The target is a NifU-related protein from Maricaulaceae, involved in Fe-S cluster formation.

Target sequence: MSEIYTNDLLELAADILHIGRLPDPDGSASRVSRICGSELTLDLKVADGRIADLGLEVKACALGQASASVFARAALGADLEEIRVTREALRLMLKEGAPAPNGRFSALKALQPAASYRQRHGSIMLAFDAAEQAFEAALSQD

Starting binder, a 66-residue miniprotein: QDPLRILREFFIKEFKYFQKNGFDRKDVQKLRRYFYKFAHKHFSRDTRKKFKRYFKQFIYMLLFIQ

Predicted structure:
Amino acid sequence: MSEIYTNDLLELAADILHIGRLPDPDGSASRVSRICGSELTLDLKVADGRIADLGLEVKACALGQASASVFARAALGADLEEIRVTREALRLMLKEGAPAPNGRFSALKALQPAASYRQRHGSIMLAFDAAEQAFEAALSQD
Amino acid sequence: QDPLRILREFFIKEFKYFQKNGFDRKDVQKLRRYFYKFAHKHFSRDTRKKFKRYFKQFIYMLLFIQ
Repeated sequence: MSEIYTNDLLELAADILHIGRLPDPDGSASRVSRICGSELTLDLKVADGRIADLGLEVKACALGQASASVFARAALGADLEEIRVTREALRLMLKEGAPAPNGRFSALKALQPAASYRQRHGSIMLAFDAAEQAFEAALSQD
Repeated sequence: QDPLRILREFFIKEFKYFQKNGFDRKDVQKLRRYFYKFAHKHFSRDTRKKFKRYFKQFIYMLLFIQ
């Protein structure tokens, strides 16, 4: 148990960037983990198919906050394909013991030990679930 | 030196203590009283706004610690 709460993970969890709501976002999403009740709301602005600005509110365990922190720190400039690939890689890392995601969100490897904490998987997925949904909402506007 | 960084280091130490020794909701009230008093004594108005956000996230970490 204590092995997952490394200093690196707790530093991420305690220092989430971009906290707050955006005025007039291009797309938004709210996600809830039904098992533990963690929740996250994400607002995005998208320009030229890439995240140009973001704001989030997070109510989650340390693992969920660390995942949200990794997203927030590296999200600017990401396109939808990067979000989708990372979301699936994260899901496989947790559910099937697959390698951690590569690329801009590679700090998610700090969460790899959480694969054995099945009740926390939903909390860990919140930011990337919300990112895919919010980005798709932003792109569906003309 | 960033005073909020020192405070976050203290929050991490407290999280590890409660993770090891157990967490009681009554501890939330004691932590809030102590840190808000500390923040009012030592932080500027702008720093207190940031402190409140960090403290809120730290409390969520504790409430979900189980």

The site includes a helical stretch of the target around Leu10 and Ala14, a loop carrying Asp15 and Ile19, and a surface running from Glu57 to Gln65. The binder meets it with helices 1 and 3. Every structure and binding outcome here comes from computation, not experiment. Each trial edits the best binder so far, called the reference.

## Trial 1: position 54

We change tyrosine 54 to arginine in helix 3, where the tyrosine lies against target Asp15 and hydrogen-bonds to it. The variant shows poorer predicted binding. Arginine makes a salt bridge with Asp15, but binder Arg8 and Met61 lose contact with target Ala14 and Ala13, respectively, which may outweigh it.

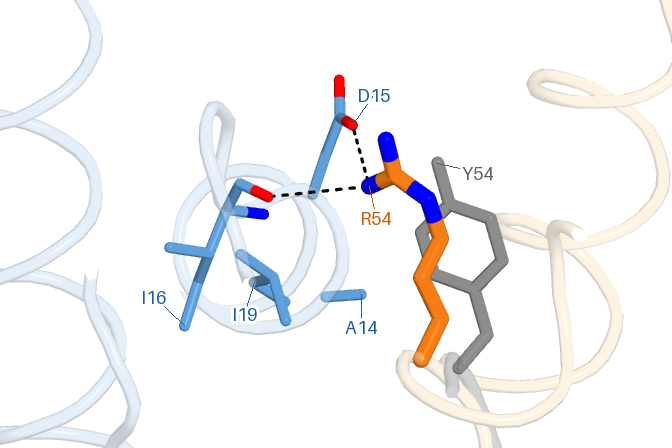
Tyrosine 54 (old side chain, gray) to arginine (new, orange), with target Ala14, Asp15, Ile16 and Ile19 (blue). Dashes in these pictures mark polar contacts in a single prediction; some don't hold up in repeat predictions, and the text doesn't count them.

## Trial 2: position 5

The edit is arginine 5 to glutamine, at a helix 1 position with no lasting target contact. The expected effect on affinity is detrimental. Glutamine makes no lasting contact either, so the cause is unclear; perhaps positive charge helps near this acidic stretch.

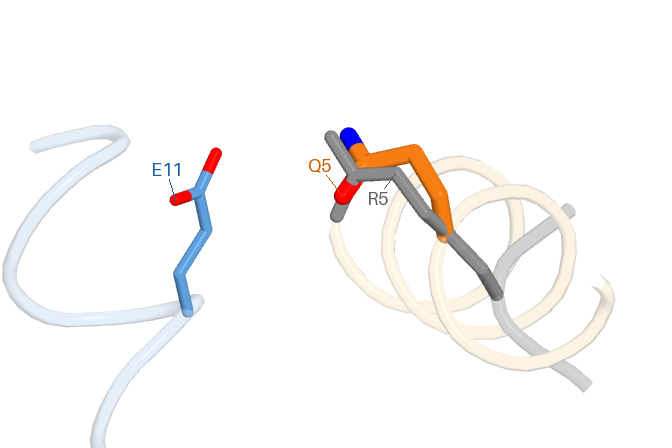
Arginine 5 to glutamine, with target Glu11.

## Trial 3: position 60

Changing tyrosine 60 to valine replaces a helix 3 ring that rests on target Lys59. Swapped into the reference, it impairs modelled binding. Valine still touches Lys59, so the contacts explain little, though its branching suits helices poorly.

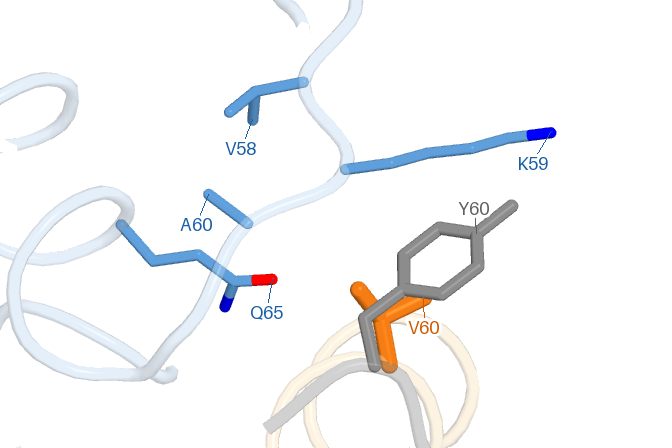
Tyrosine 60 to valine, with target Lys59 and its neighbours.

## Trial 4: positions 53, 54 and 60

We combine arginine 53 to histidine, tyrosine 54 to glycine and tyrosine 60 to phenylalanine. The originals touch target Ile19, Asp15 and Lys59, respectively. Predicted affinity sinks far below the reference. Histidine and phenylalanine keep their partners, but glycine only grazes target Ala14. Lost Asp15 contacts and a floppier helix are plausible causes, though no edit is isolated.

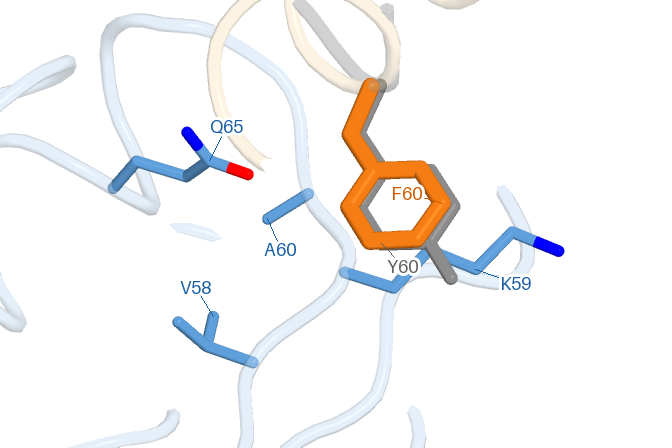
Tyrosine 60 to phenylalanine, with target Lys59 and Gln65.

## Trial 5: positions 9, 60 and 64

The edits are glutamate 9 to glutamine, tyrosine 60 to alanine and phenylalanine 64 to methionine. Glu9 has no regular partner, Tyr60 meets target Lys59, and Phe64 covers target Gly37, Ser38 and Lys59 through Cys61. The variant shows poorer computed binding. Alanine still reaches Lys59, methionine keeps only Ala60 and Cys61, and hydrogen bonds to target Asp15 and Gln65 disappear. These losses may share the blame.

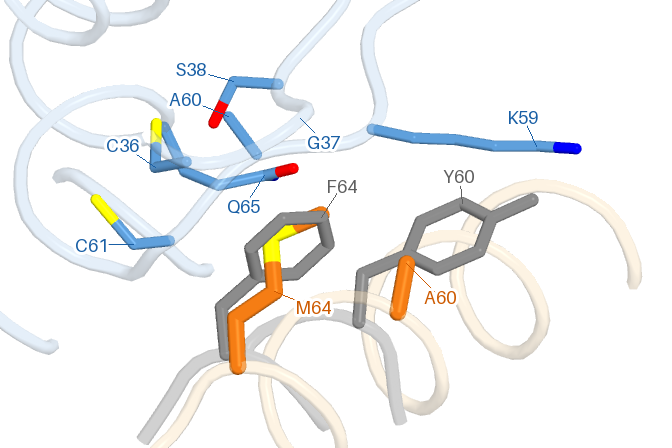
Phenylalanine 64 to methionine and tyrosine 60 to alanine, with target Gly37, Ser38 and Lys59 through Cys61.

## Trial 6: positions 51, 58 and 60

Next come phenylalanine 51 to tyrosine, phenylalanine 58 to tryptophan and tyrosine 60 to aspartate. Of these, only Tyr60 consistently touches the target, at Lys59. The predicted effect on affinity is beneficial, and all three enter the reference. Trp58 lies against target Ala14 and hydrogen-bonds to its backbone, Tyr51 has no stable partner, and Asp60 only brushes the Lys59 region. The indole NH, a donor phenylalanine lacks, is an attractive explanation, but we cannot separate the edits.

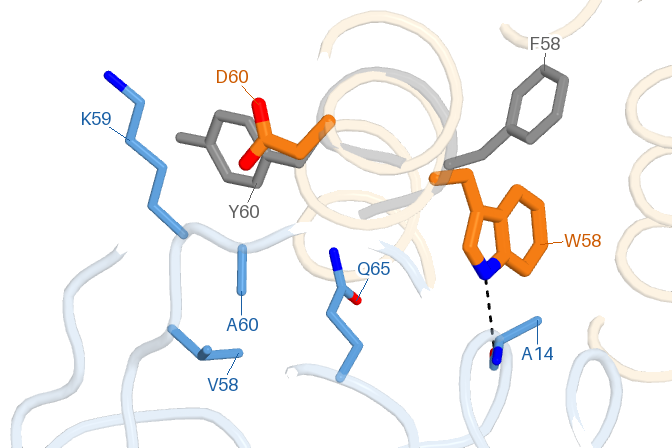
Tyrosine 60 to aspartate and phenylalanine 58 to tryptophan, with target Ala14 and Lys59.

## Trial 7: position 64

We try phenylalanine 64 to methionine alone. Here the ring covers target Lys59 through Cys61, and its backbone bonds to target Arg120. In the reference, this edit leaves predicted binding about the same, and it is not kept. Methionine touches Ala60 and Cys61, apparently enough nonpolar contact to stand in for the ring.

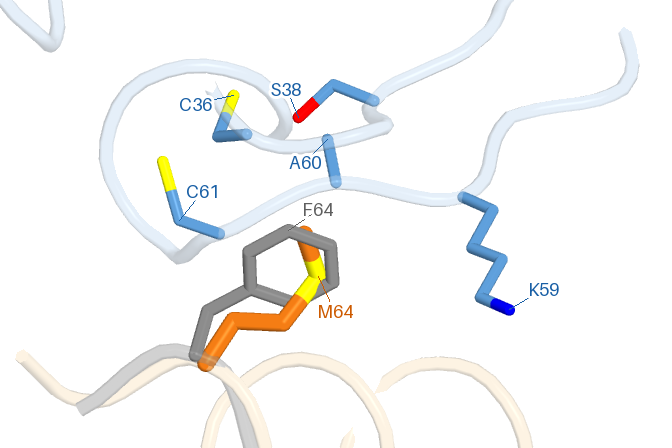
Phenylalanine 64 to methionine, with target Lys59, Ala60 and Cys61.

## Trial 8: position 8

The edit is arginine 8 to lysine. From helix 1, the arginine lies across target Ala14 and Asp15, forming a salt bridge with the latter. Modelled affinity falls below the reference. Lysine keeps the bridge and the Ala14 contact, but packing around Asp15 thins, suggesting that the broad guanidinium supplies more than charge.

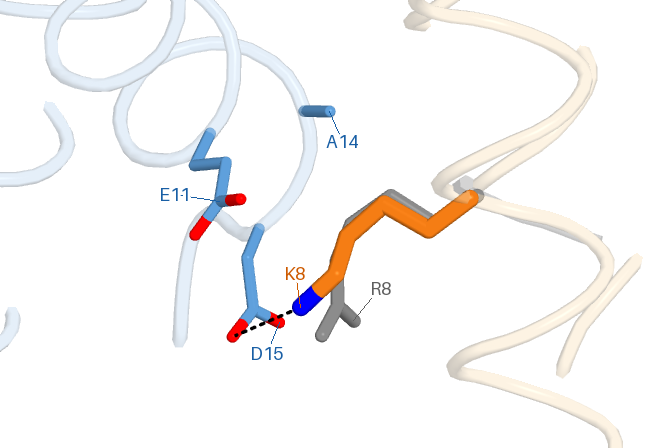
Arginine 8 to lysine, with target Glu11, Ala14 and Asp15.

## Trial 9: positions 8, 54 and 57

We combine arginine 8 to lysine, tyrosine 54 to alanine and glutamine 57 to tryptophan. Arg8 and Tyr54 meet target Asp15, Tyr54 now bonds to the target's Ile16 backbone, and Gln57 bonds to target Val58 and Gln65. The variant shows much poorer predicted binding. Lysine retains the salt bridge, alanine scarcely reaches target Ile19, and tryptophan rests on Ile19, Val58 and Gln65. The missing hydrogen bonds probably contribute.

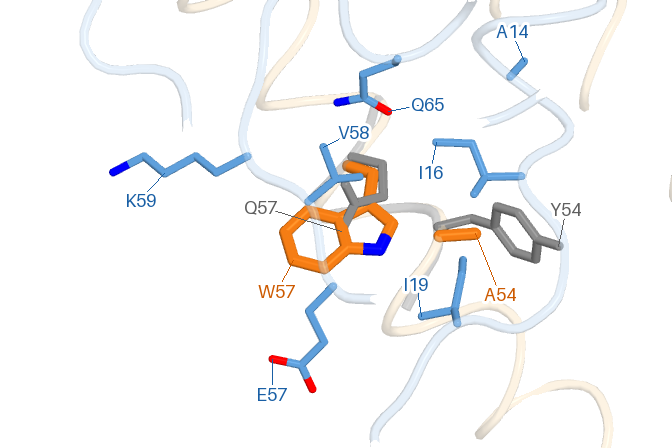
Glutamine 57 to tryptophan and tyrosine 54 to alanine, with target Ile16, Ile19, Val58 and Gln65.

## Trial 10: positions 12, 54 and 66

The edits are isoleucine 12 to leucine, tyrosine 54 to valine and glutamine 66 to tyrosine. Ile12 touches target Leu10 and Glu11, Tyr54 engages Asp15 and Ile16, and terminal Gln66 grazes Arg120. The expected effect on affinity is strongly detrimental. Leucine adds target Ala14 and Tyr66 makes a backbone bond to Arg120, but valine loses both of Tyr54's partners, possibly the larger effect.

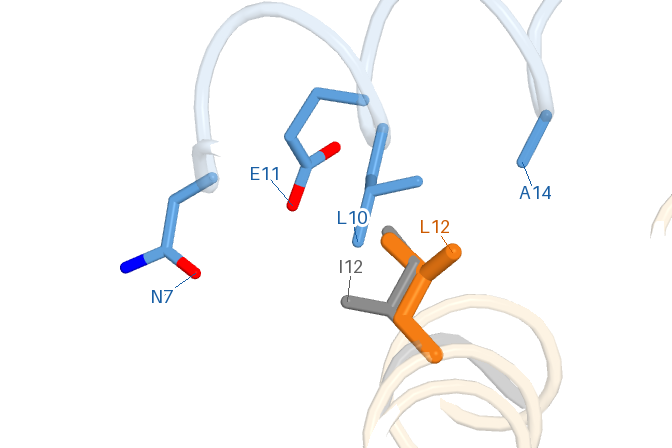
Isoleucine 12 to leucine, with target Leu10, Glu11 and Ala14.

## Trial 11: position 54

We return to tyrosine 54 to arginine, with the tyrosine touching target Asp15 and bonding to the Ile16 backbone. Swapped into this reference, the edit boosts predicted binding and is kept. Arginine pairs with Asp15 and bonds to the target backbone at Ala14 and Ile16, while binder Arg53 gains a salt bridge to target Glu57. The same edit lost in trial 1, so the trial 6 edits presumably let it settle differently.

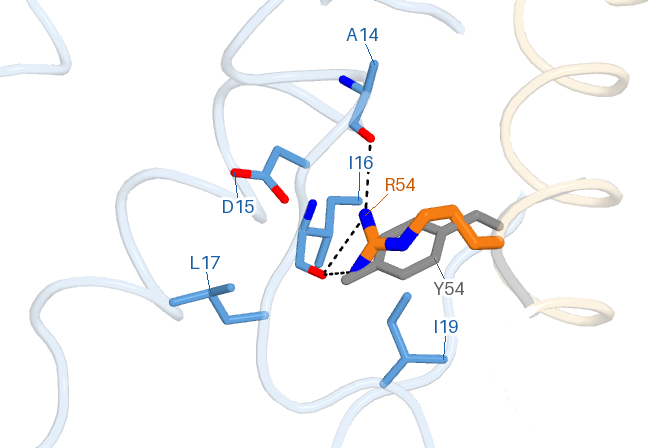
Tyrosine 54 to arginine, with target Ala14, Asp15 and Ile16.

## Trial 12: position 61

We change methionine 61 to isoleucine, where helix 3 meets target Ala13, Ala62 and Gln65. Computed affinity drops far below the reference. Isoleucine keeps those partners, but binder Gln57 loses its backbone bond to Gln65. A branched side chain may fit poorly, although the contacts hardly explain so large a loss.

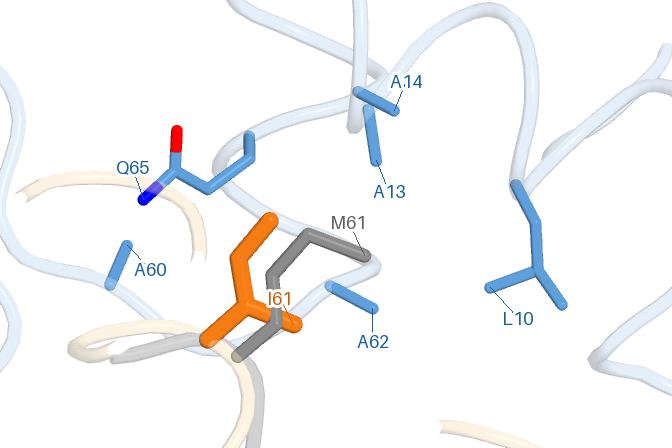
Methionine 61 to isoleucine, with target Ala13, Ala62 and Gln65.

## Trial 13: positions 53, 57 and 61

The edits are arginine 53 to lysine, glutamine 57 to isoleucine and methionine 61 to tryptophan. Together the originals touch target Ala13, Ile19, Glu57, Ala62 and Gln65. The variant shows far poorer predicted binding. It cannot be placed reliably on the target, so crowding by tryptophan is only a guess.

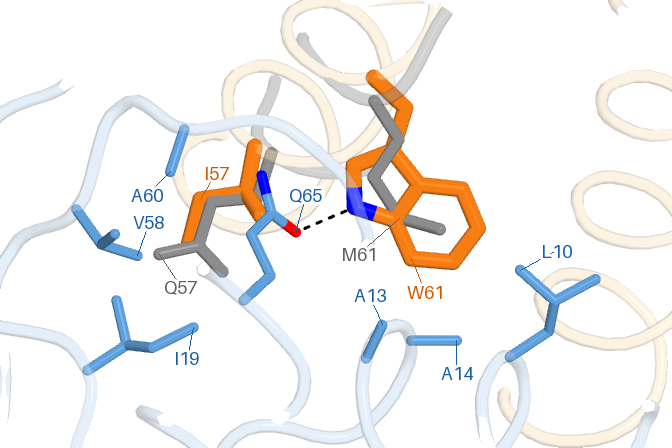
Methionine 61 to tryptophan and glutamine 57 to isoleucine, with target Ala13, Ile19 and Gln65.

## Trial 14: position 61

Next is methionine 61 to lysine, again among target Ala13, Ala62 and Gln65. The modelled effect on affinity is severely detrimental. No trustworthy binding arrangement emerges; burying a charge between alanines is probably costly.

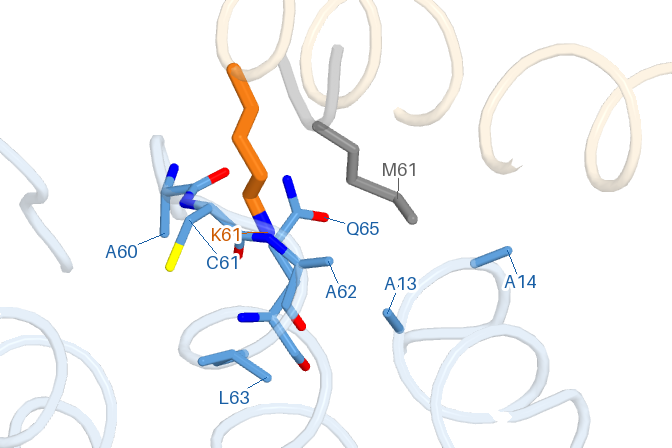
Methionine 61 to lysine, overlaid on the reference pose, with target Ala13, Ala62 and Gln65.

## Trial 15: position 15

We change phenylalanine 15 to proline in helix 1, where the ring touches target Tyr5, Leu10 and Ala62. Placed in the reference, it greatly impairs predicted binding. The binder's placement becomes uncertain, plausibly because proline both removes the ring and disrupts the helix.

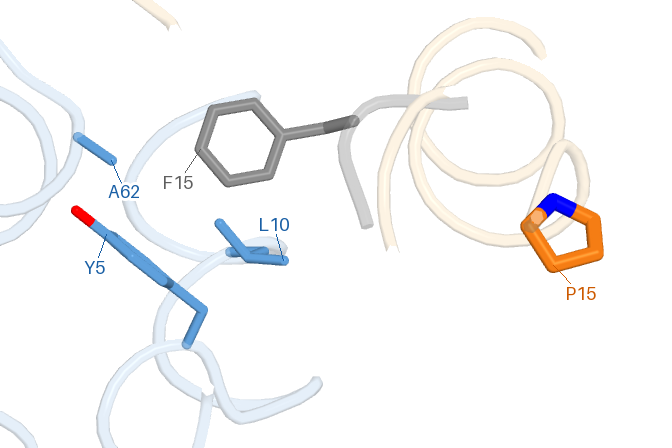
Phenylalanine 15 to proline, overlaid on the reference pose, with target Tyr5, Leu10 and Ala62.

## Trial 16: positions 15, 19 and 53

We combine phenylalanine 15 to leucine, glutamine 19 to arginine and arginine 53 to lysine. Phe15 touches target Tyr5, Leu10 and Ala62, Gln19 touches Tyr5, and Arg53 meets Ile19 and Glu57. Expected affinity sinks far below the reference. Arg19 and Lys53 keep their partners, while leucine retains only Leu10, making the missing ring a suspect, though an unproven one.

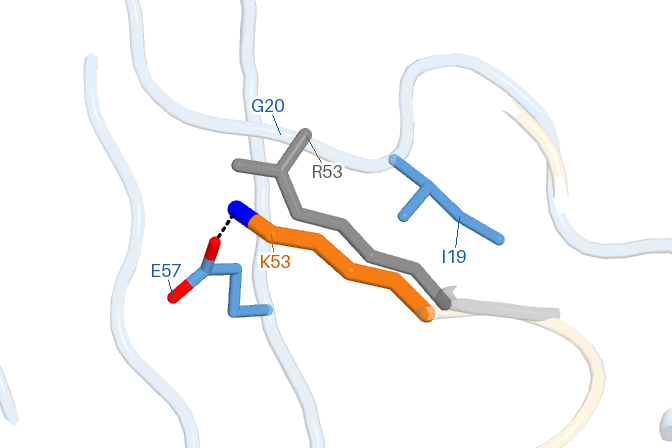
Arginine 53 to lysine, with target Ile19, Gly20 and Glu57.

## Trial 17: position 19

The edit is glutamine 19 to glutamate, where helix 1 rests against target Tyr5. The variant shows better predicted binding and becomes the reference. Glutamate keeps Tyr5 and hydrogen-bonds to both the side chain and backbone of target Ser2. A carboxylate likely suits the exposed donors at the start of the target's helix.

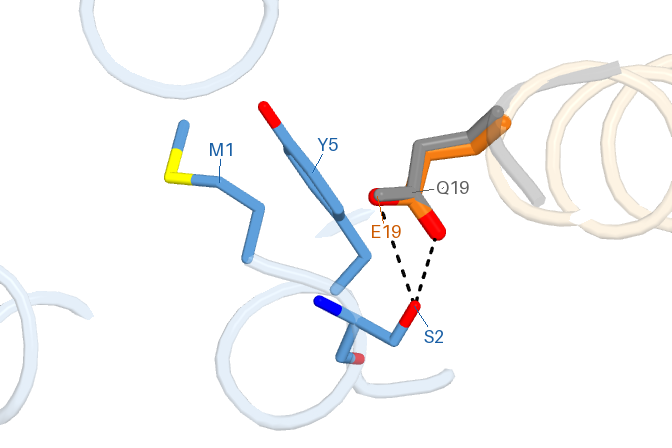
Glutamine 19 to glutamate, with target Met1, Ser2 and Tyr5.

## Trial 18: position 64

We change phenylalanine 64 to asparagine, with the ring covering target Gly37, Ser38 and Lys59 through Cys61. The predicted effect on affinity is strongly detrimental. Asparagine only skims target Cys61 and Arg120. Since methionine was tolerated, this patch seems to need nonpolar bulk more than aromaticity.

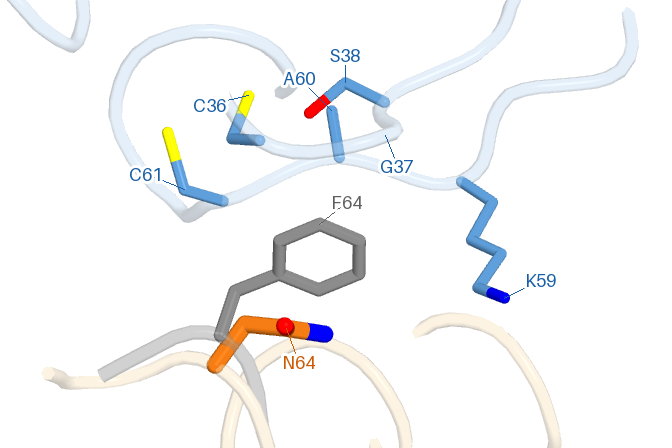
Phenylalanine 64 to asparagine, with target Gly37, Ser38 and Lys59 through Cys61.

## What the target wants

The best design is the trial 17 variant, predicted to bind far better than the start. It carries the new residues Glu19, Tyr51, Arg54, Trp58 and Asp60.

Final sequence: QDPLRILREFFIKEFKYFEKNGFDRKDVQKLRRYFYKFAHKHFSRDTRKKYKRRFKQWIDMLLFIQ

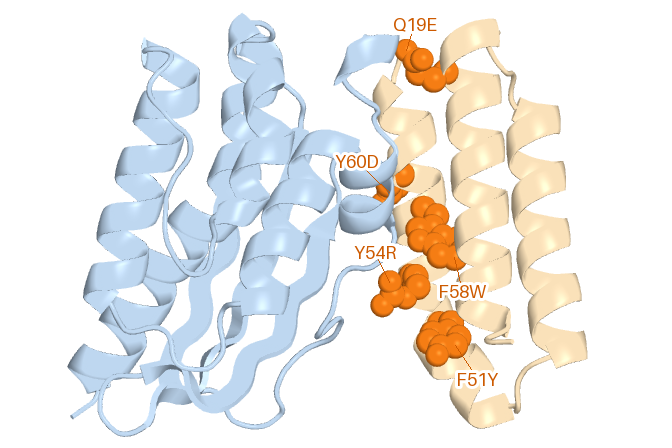
The final complex, target pale blue and binder pale orange, with side chains that differ from the start as orange spheres.

The predictions favor three nonpolar anchors on the binder: phenylalanine at 15 against target Tyr5 and Leu10, methionine at 61 between target Ala13 and Ala62, and phenylalanine or methionine at 64 over target Ala60 and Cys61.

Around these, they favor glutamate at 19 beside target Ser2, and arginines at 8 and 54 paired with target Asp15. Arg54 helps only once Tyr51, Trp58 and Asp60 are present, with Trp58 bonding to the target's Ala14 backbone. Binder Ile12, Lys16, Arg53 and Gln57 complete the interface, though none is tested alone.

The predictions argue against branching or charge at 61, proline at 15, a small polar residue at 64, and trading Arg5 for glutamine or Arg8 for lysine. Small residues at 54 also look unfavorable, although they appear only alongside other edits.